# Reshaping a nanobody against a Streptomyces phosphopantetheine-binding protein

The target was a phosphopantetheine-binding protein from Streptomyces, possibly a single domain of it: MSPEAQQDAEHPGGADRPPYVAPRTPAEQQVADVWSALLNVERVGAHDDFFGLSGTSLLLLRLSARLEAASGSPVDLAKLFEATTVEAQALLIGRQQPEPDGPKLVRRSRPGAESQ

The starting nanobody, numbered sequentially along its chain: QVQLVESGGGLVQAGASLRLSCAASGSVSNSNIFLMGWYRQAPGKQRELVAAIFNRDGETNYADSVKGRFTISRDRAKNMVYLQMNSLKPEDTAVYYCNFLLRYGSSFTESWGQGTQVTVSS

Structure prediction before any mutation:
Amino acid sequence: MSPEAQQDAEHPGGADRPPYVAPRTPAEQQVADVWSALLNVERVGAHDDFFGLSGTSLLLLRLSARLEAASGSPVDLAKLFEATTVEAQALLIGRQQPEPDGPKLVRRSRPGAESQ
Amino acid sequence: QVQLVESGGGLVQAGASLRLSCAASGSVSNSNIFLMGWYRQAPGKQRELVAAIFNRDGETNYADSVKGRFTISRDRAKNMVYLQMNSLKPEDTAVYYCNFLLRYGSSFTESWGQGTQVTVSS
């Protein structure tokens, strides 16, 4: 059993994996750490693709909760499902305003979190 | 576009059950519904994902605090999602929000309901 039998994230996507670039910002490091824990992959680079590291839509949903806990801000789930690299997710997290003063419908994301 | 309406909230005693419903209306095709879920927010706390179900294959995800007590399900013909809440505890007191994640090609959009209050007295 090739990929499933290995289950070990040390063989993630093989030849399709981009050259390693270490996380370059605190946001990229934060995202990379969450991916590493969630996917059981030791070295997560800024250009790695979540699905290229054997991520799934279910795991990406679980990732959203961990990113919110780590960043302290709600994550736009629609944008997260479009942002498949560490770099893209770091940009998404970095663009979120501390305490955006909008009603929950402004972003169509999380009710209540934005109303505090 | 898509409007979501929750129902089924209320005041109950600990140990009781409630069933939340969420109906989608407007111009929405079932094939565009990617993920449906329930979130909750208690006073003074951040909101949390409670349960979610992927529309196509029915795969589910639950918060640890509700596993074994809550069950999410959907009716694809009616574009509805449900949350069966059993063995309710005072800690489950919150406003519960329905969320649909819609997919159009490579793009996604979210829709949220207005929320329904669930209060569990000890």

Every structure and binding change here was predicted by a computational model, and none was measured.

## Round 1: F108P and E110R

Both substitutions fell in the nanobody's CDR3. F108 rested against target A78, F81 and E82, with a backbone hydrogen bond to E82, while E110 touched target L77 and sat near the like-charged D76.

Predicted binding was far weaker, so the starting design remained the template. The model could not place the variant reliably. Proline has neither an aromatic ring nor a backbone NH, which may have outweighed any benefit of a positive charge near D76.

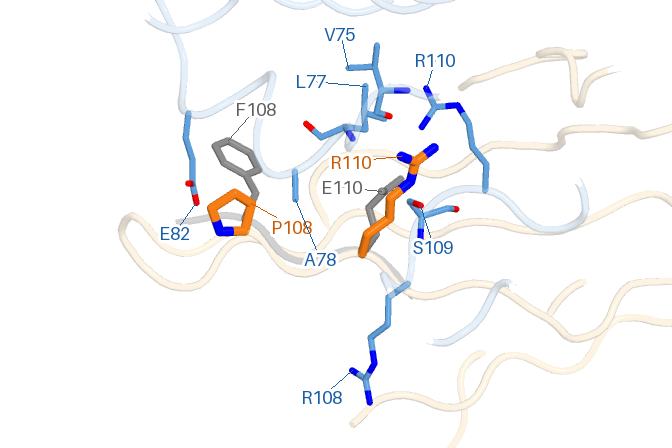
E110R and F108P laid onto the template's pose near target L77, A78 and E82, with old side chains gray, new ones orange and target residues blue. Here and below, any dashes link polar atoms that lie close in one sampled model; only those that persist from model to model count as bonds in the text.

## Round 2: L101W

In CDR3, L101 nestled against target L77, A78 and F81. Tryptophan kept the position hydrophobic but added bulk.

Predicted affinity fell sharply, and the substitution was dropped. No convincing complex emerged, suggesting that this patch had too little room for a double ring.

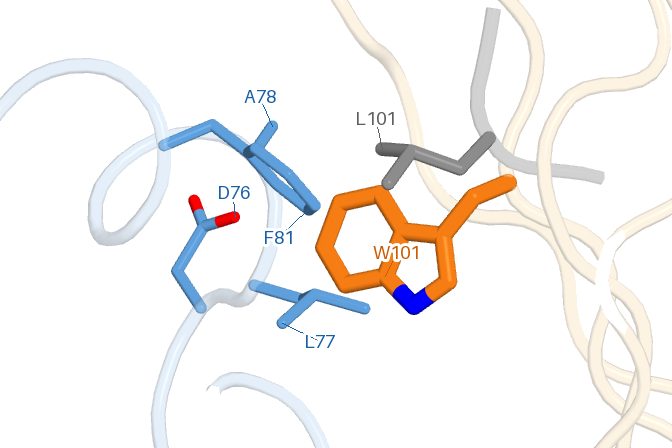
L101W beside target D76, L77, A78 and F81.

## Round 3: E59Y and F108M

E59, in CDR2, lay against target L58. It changed together with F108, the ring on target A78, F81 and E82.

The modelled interaction became much weaker, leaving the template as it was. The binding position was uncertain. Flexible methionine may be a poor stand-in for a flat ring, though the tyrosine could also have been responsible.

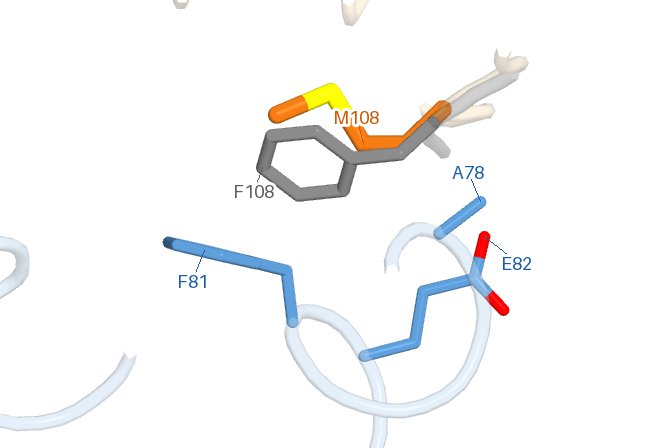
F108M laid onto the template's pose beside target A78, F81 and E82.

## Round 4: S106D

S106, in CDR3, only grazed target E82. Aspartate put a negative charge there.

Predicted binding was essentially unchanged, and serine stayed. The nanobody adopted a different pose in which D106 had no lasting contact, so this position seemed to contribute little.

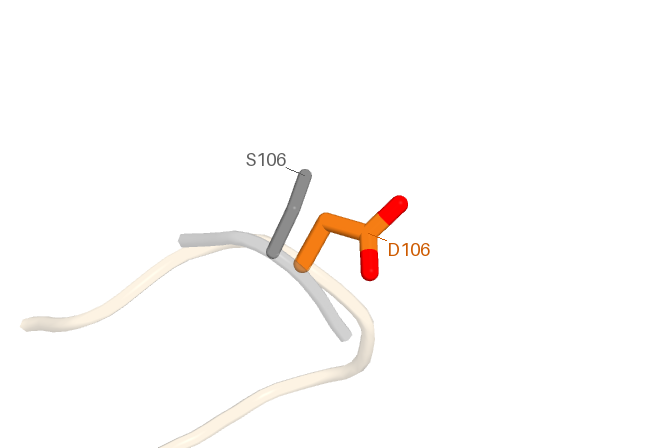
S106D, with the old binder laid onto the new pose and no target residue close enough to draw.

## Round 5: D57S and S106Y

The nanobody's D57, in CDR2, had no consistent partner on the target, and S106 just brushed target E82.

Predicted binding improved, and the pair entered the template. The pose shifted, but the new serine had no stable contact and Y106 still only skimmed E82. The contacts did not explain the gain, and neither substitution could be credited alone.

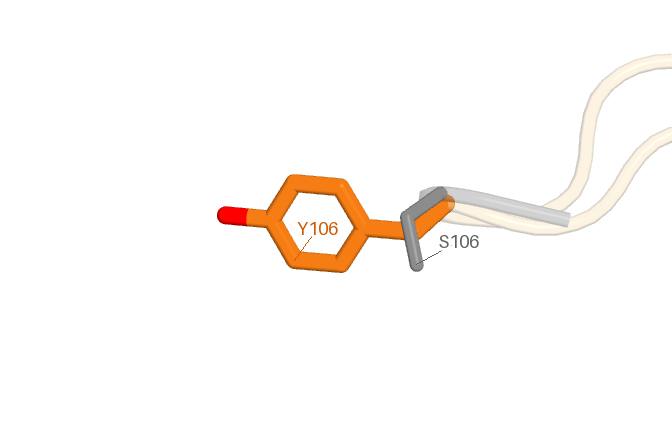
S106Y, with no target residue near enough to be drawn.

## Round 6: F34R and L35Q

Two hydrophobic CDR1 residues became polar: F34, which leaned on target F81, and L35, which leaned on target L61.

By the model, this variant was far less likely to bind, and it was set aside. It had no dependable pose. Arginine and glutamine are costly to bury against oily side chains, a plausible cause, although their effects were not separated.

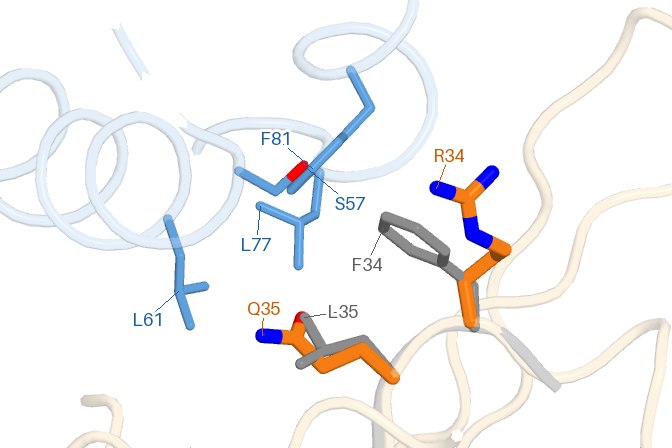
F34R and L35Q laid onto the template's pose near target S57, L61, L77 and F81.

## Round 7: F108R

Here F108 changed alone. In the template it covered target A78 and F81 and kept its backbone hydrogen bond to E82.

Predicted affinity was much lower, so phenylalanine remained. The model found no trustworthy arrangement. Despite the acidic E82 nearby, this position apparently needed a ring on the nonpolar surface more than a complementary charge.

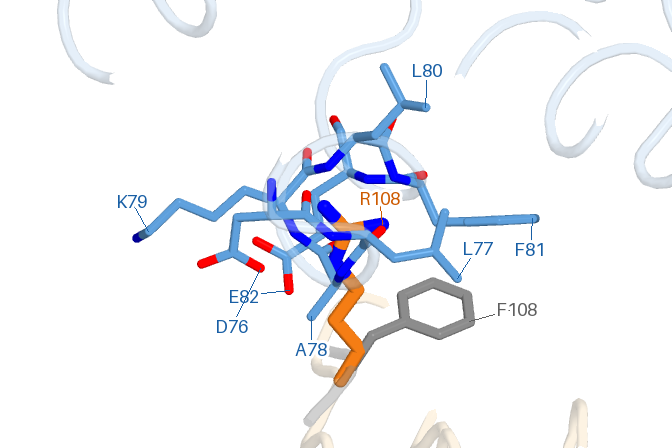
F108R laid onto the template's pose beside target residues D76 to E82, including A78 and F81.

## Round 8: S107T

S107, in CDR3, made glancing contact with target E82. Threonine kept the hydroxyl and added a methyl group.

Predicted binding held about level, and the template did not change. The pose moved, but T107 touched E82 just as lightly, so the methyl seemed to add nothing useful.

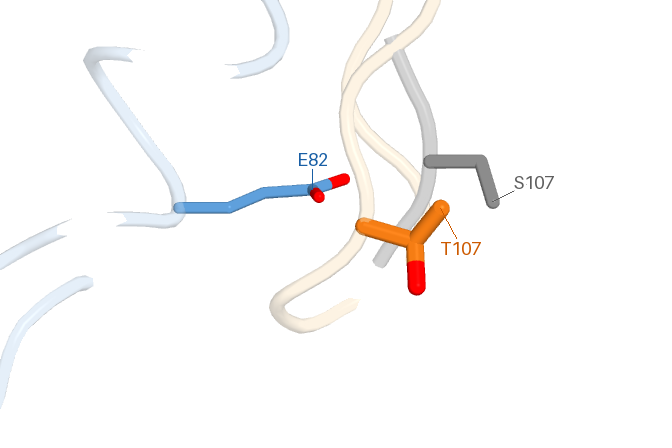
S107T beside target E82.

## Round 9: L101G and F108L

Both CDR3 residues lying on target A78 and F81 were made smaller. L101 also reached target L77, and F108 hydrogen-bonded to E82 through its backbone.

The modelled interaction weakened, and the pair was discarded. The nanobody bound in a different pose: G101 lost regular contact, while L108 moved to target L58 and made a backbone hydrogen bond to R62. Removing so much hydrophobic surface probably left too little to hold CDR3 over F81.

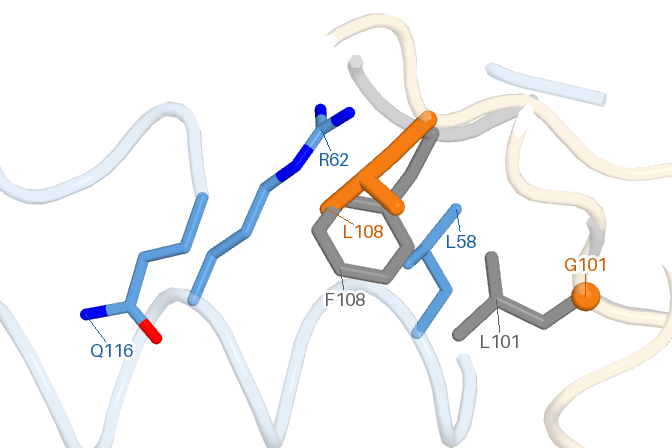
F108L and L101G near target L58, R62 and Q116, with the old binder laid onto the new pose.

## Round 10: L101W and F108I

The same two contacts with target A78 and F81 changed again, with 101 growing and 108 becoming smaller and branched.

Predicted binding was greatly reduced, and the template stood. No reliable pose was found. Tryptophan alone had done the same in round 2, so this said little about isoleucine, except that it did not compensate.

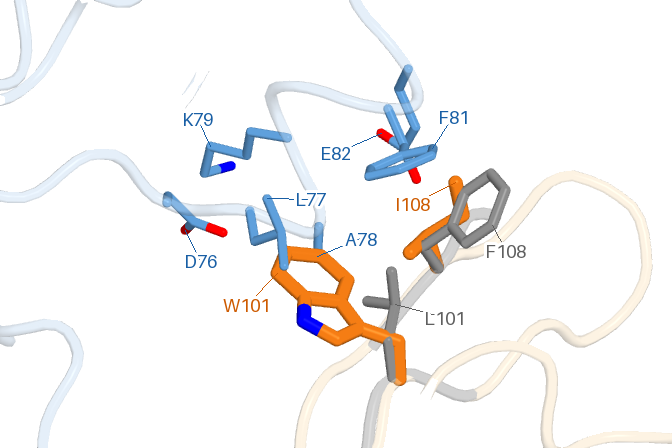
F108I and L101W laid onto the template's pose near target L77, A78, F81 and E82.

## Round 11: Y106R and S107R

Y106 and S107 both sat at the fringe of target E82, hardly touching it. Each became a long, positively charged arginine.

Predicted affinity rose, and this variant became the template. R107 formed a salt bridge with E82, while R106 lightly touched target E10, H11 and E82. The pose shifted, and L101 lost its contact with target L77. The salt bridge was the likeliest source of the gain, though neither arginine was tested alone.

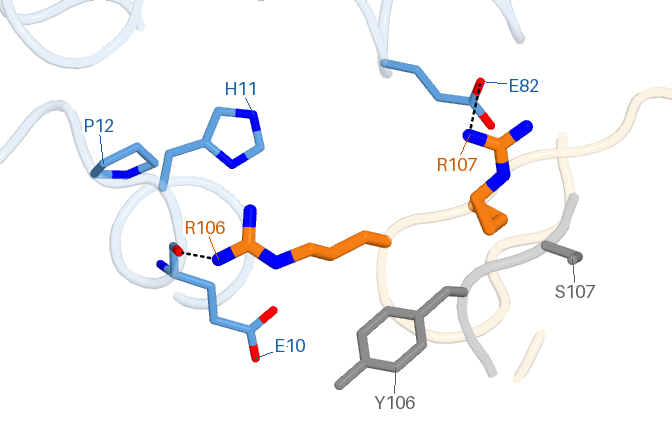
Y106R and S107R near target E10, H11, P12 and E82.

## Round 12: N55H and S57R

In the new template, CDR2 lay near target E4. The nanobody's N55 brushed it, and its S57 hydrogen-bonded to it through both backbone and side chain.

Predicted binding was much weaker, and neither substitution was kept. The model could not settle on a complex. Arginine might pair with a glutamate in principle, but the larger side chains may have disrupted the close fit that serine allowed.

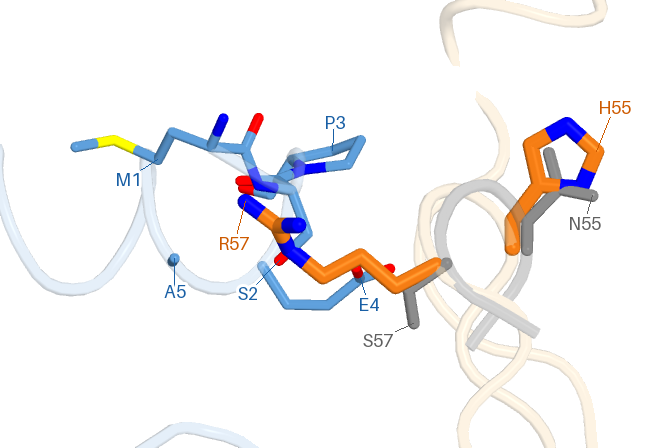
S57R and N55H laid onto the template's pose near target residues M1 to A5, including E4.

## Round 13: L101W and R107Y

L101 now rested on target A78 and F81, and R107 held the salt bridge to target E82.

The model rated this variant far less likely to bind, so the template was retained. As with each earlier W101 variant, there was no credible pose. Crowding at 101 could account for that, and tyrosine also removed the charge facing E82.

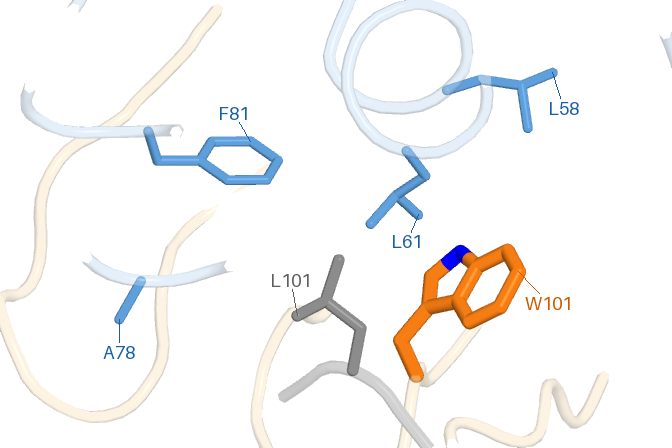
L101W near target L58, L61, A78 and F81.

## Round 14: L35F and R56K

L35, in CDR1, sat against target L61, while R56, in CDR2, had only marginal contact with target E4.

Predicted affinity was lower, and both substitutions were left behind. F35 reached both L61 and L77 on the target, but K56 had no regular partner. The pose shifted, and the framework's Q46 came away from target P74. The larger ring may have nudged the nanobody out of place, although the lysine could not be ruled out.

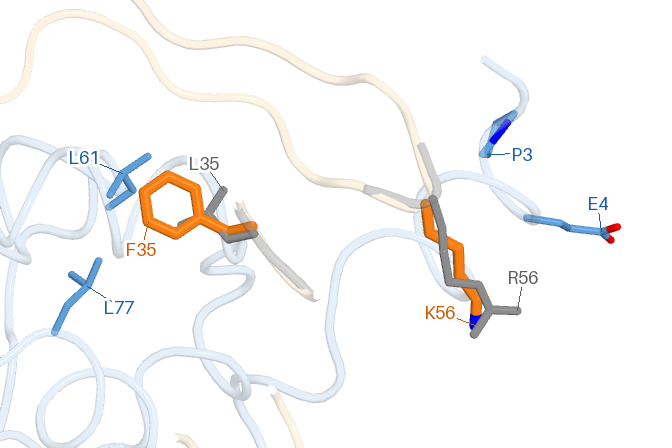
L35F and R56K near target P3, E4, L61 and L77.

## Round 15: F54L and G105Y

F54, in CDR2, spanned target S57, L58 and L61. G105, in CDR3, had no persistent contact.

Predicted binding was reduced, and the template stayed. L54 reached only L58, and Y105 found no partner. As the pose moved, the nanobody's Q46 lost target P74 and its N61 lost target L61. Leucine was probably too small to cover the same surface, though replacing glycine may also have altered CDR3.

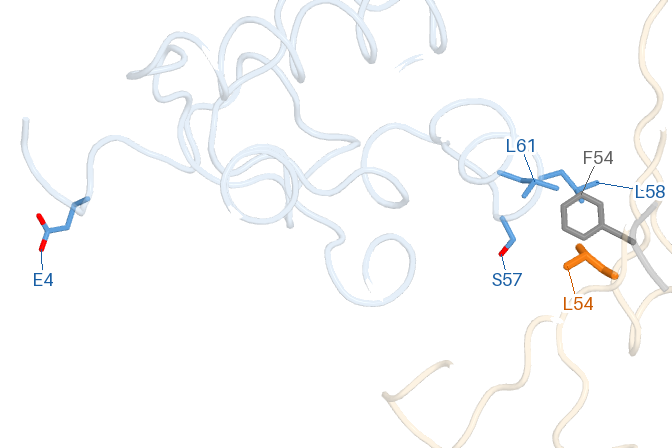
F54L beside target E4, S57, L58 and L61.

## Round 16: R103H and R107Y

These CDR3 arginines each formed a salt bridge, R103 with target E10 and R107 with target E82.

The modelled interaction became far weaker, so both arginines stayed. Neither replacement kept hold of the target. In the shifted pose, the nanobody's L49 also lost target L61, and its E59 and N61 lost target L58. The charge pairs may have helped keep the hydrophobic surfaces aligned.

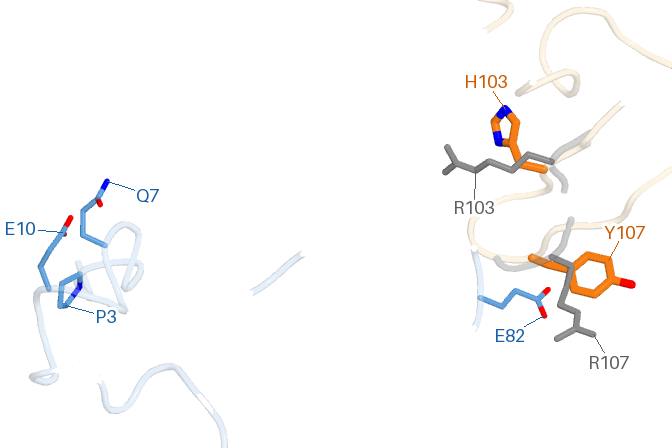
R103H and R107Y near target P3, Q7, E10 and E82.

## Round 17: R103Y

This substitution removed only the arginine paired with target E10, leaving R107 in place.

Predicted binding was weaker, and R103 was retained. Y103 made no lasting contact, and the pose shifted. In the framework, Q46 traded target P74 for G72, while R47 gained a salt bridge to target E68 and a hydrogen bond to the backbone of V75. These additions apparently did not make up for the losses, supporting a role for positive charge at 103.

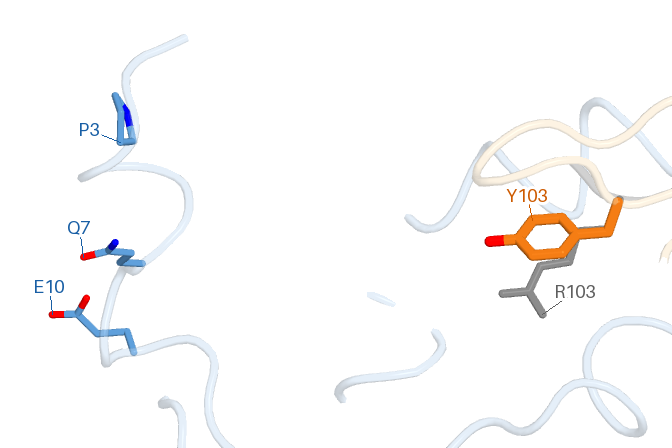
R103Y near target P3, Q7 and E10.

## Round 18: E110Q

E110, in CDR3, still touched target L77 and sat close to the negatively charged D76. Glutamine has nearly the same shape but no charge.

Predicted affinity was higher, and the substitution joined the template. Q110 hydrogen-bonded to D76 and lay against target A78. The likely reason was that a repulsion had become a favorable polar contact with almost no change in size.

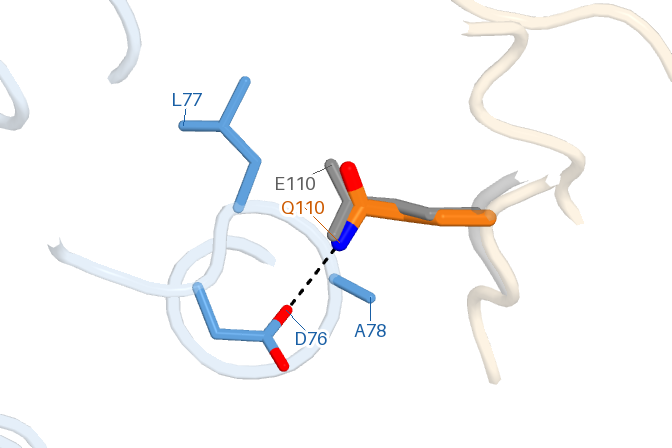
E110Q beside target D76, L77 and A78.

## What the predictions favor

The best design came from round 18 and carried D57S, S106R, S107R and E110Q. Its interface was modelled with confidence, and its predicted binding was far stronger than the starting nanobody's.

Its sequence was: QVQLVESGGGLVQAGASLRLSCAASGSVSNSNIFLMGWYRQAPGKQRELVAAIFNRSGETNYADSVKGRFTISRDRAKNMVYLQMNSLKPEDTAVYYCNFLLRYGRRFTQSWGQGTQVTVSS

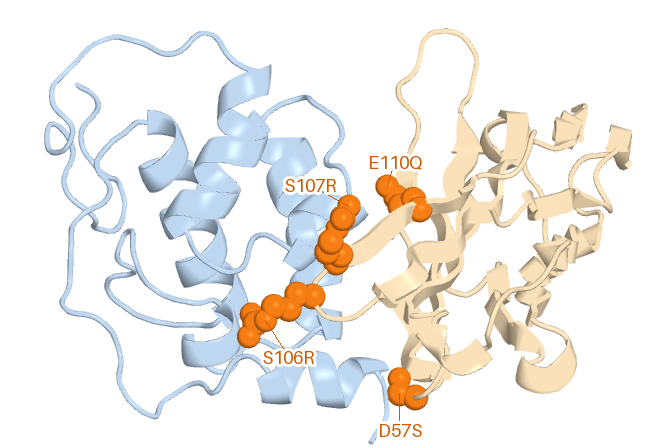
The whole final complex, with the target pale blue, the binder pale orange and side chains that differ from the start as orange spheres.

The predictions favored hydrophobic side chains, closely matched in size, on two helical patches. The nanobody's F34, L101 and F108 covered target F81, with the latter two also on A78 and the backbone of F108 bonded to E82. Its L35, L49, F54 and N61 gathered on target L61, with F54 extending to target S57 and L58, and N61 hydrogen-bonding to R62. These core residues were all there from the start.

Around that core, the model preferred polar partners. Neutral Q110 suited target D76, and the framework's Q46 rested on target P74 while bonding to the backbone of G72. Arginines at 103 and 107 were favored near target E10 and E82, although their salt bridges were not among the main contacts of the final model.

The clearest things to avoid were tryptophan at 101, arginine at 108, tyrosine at 103 and a negative charge facing D76. Making 34 and 35 polar, or shrinking 54 or 101, also lowered predicted binding, though only in paired substitutions. Overall, the predictions favor preserving the hydrophobic fit and tuning the charges along its rim.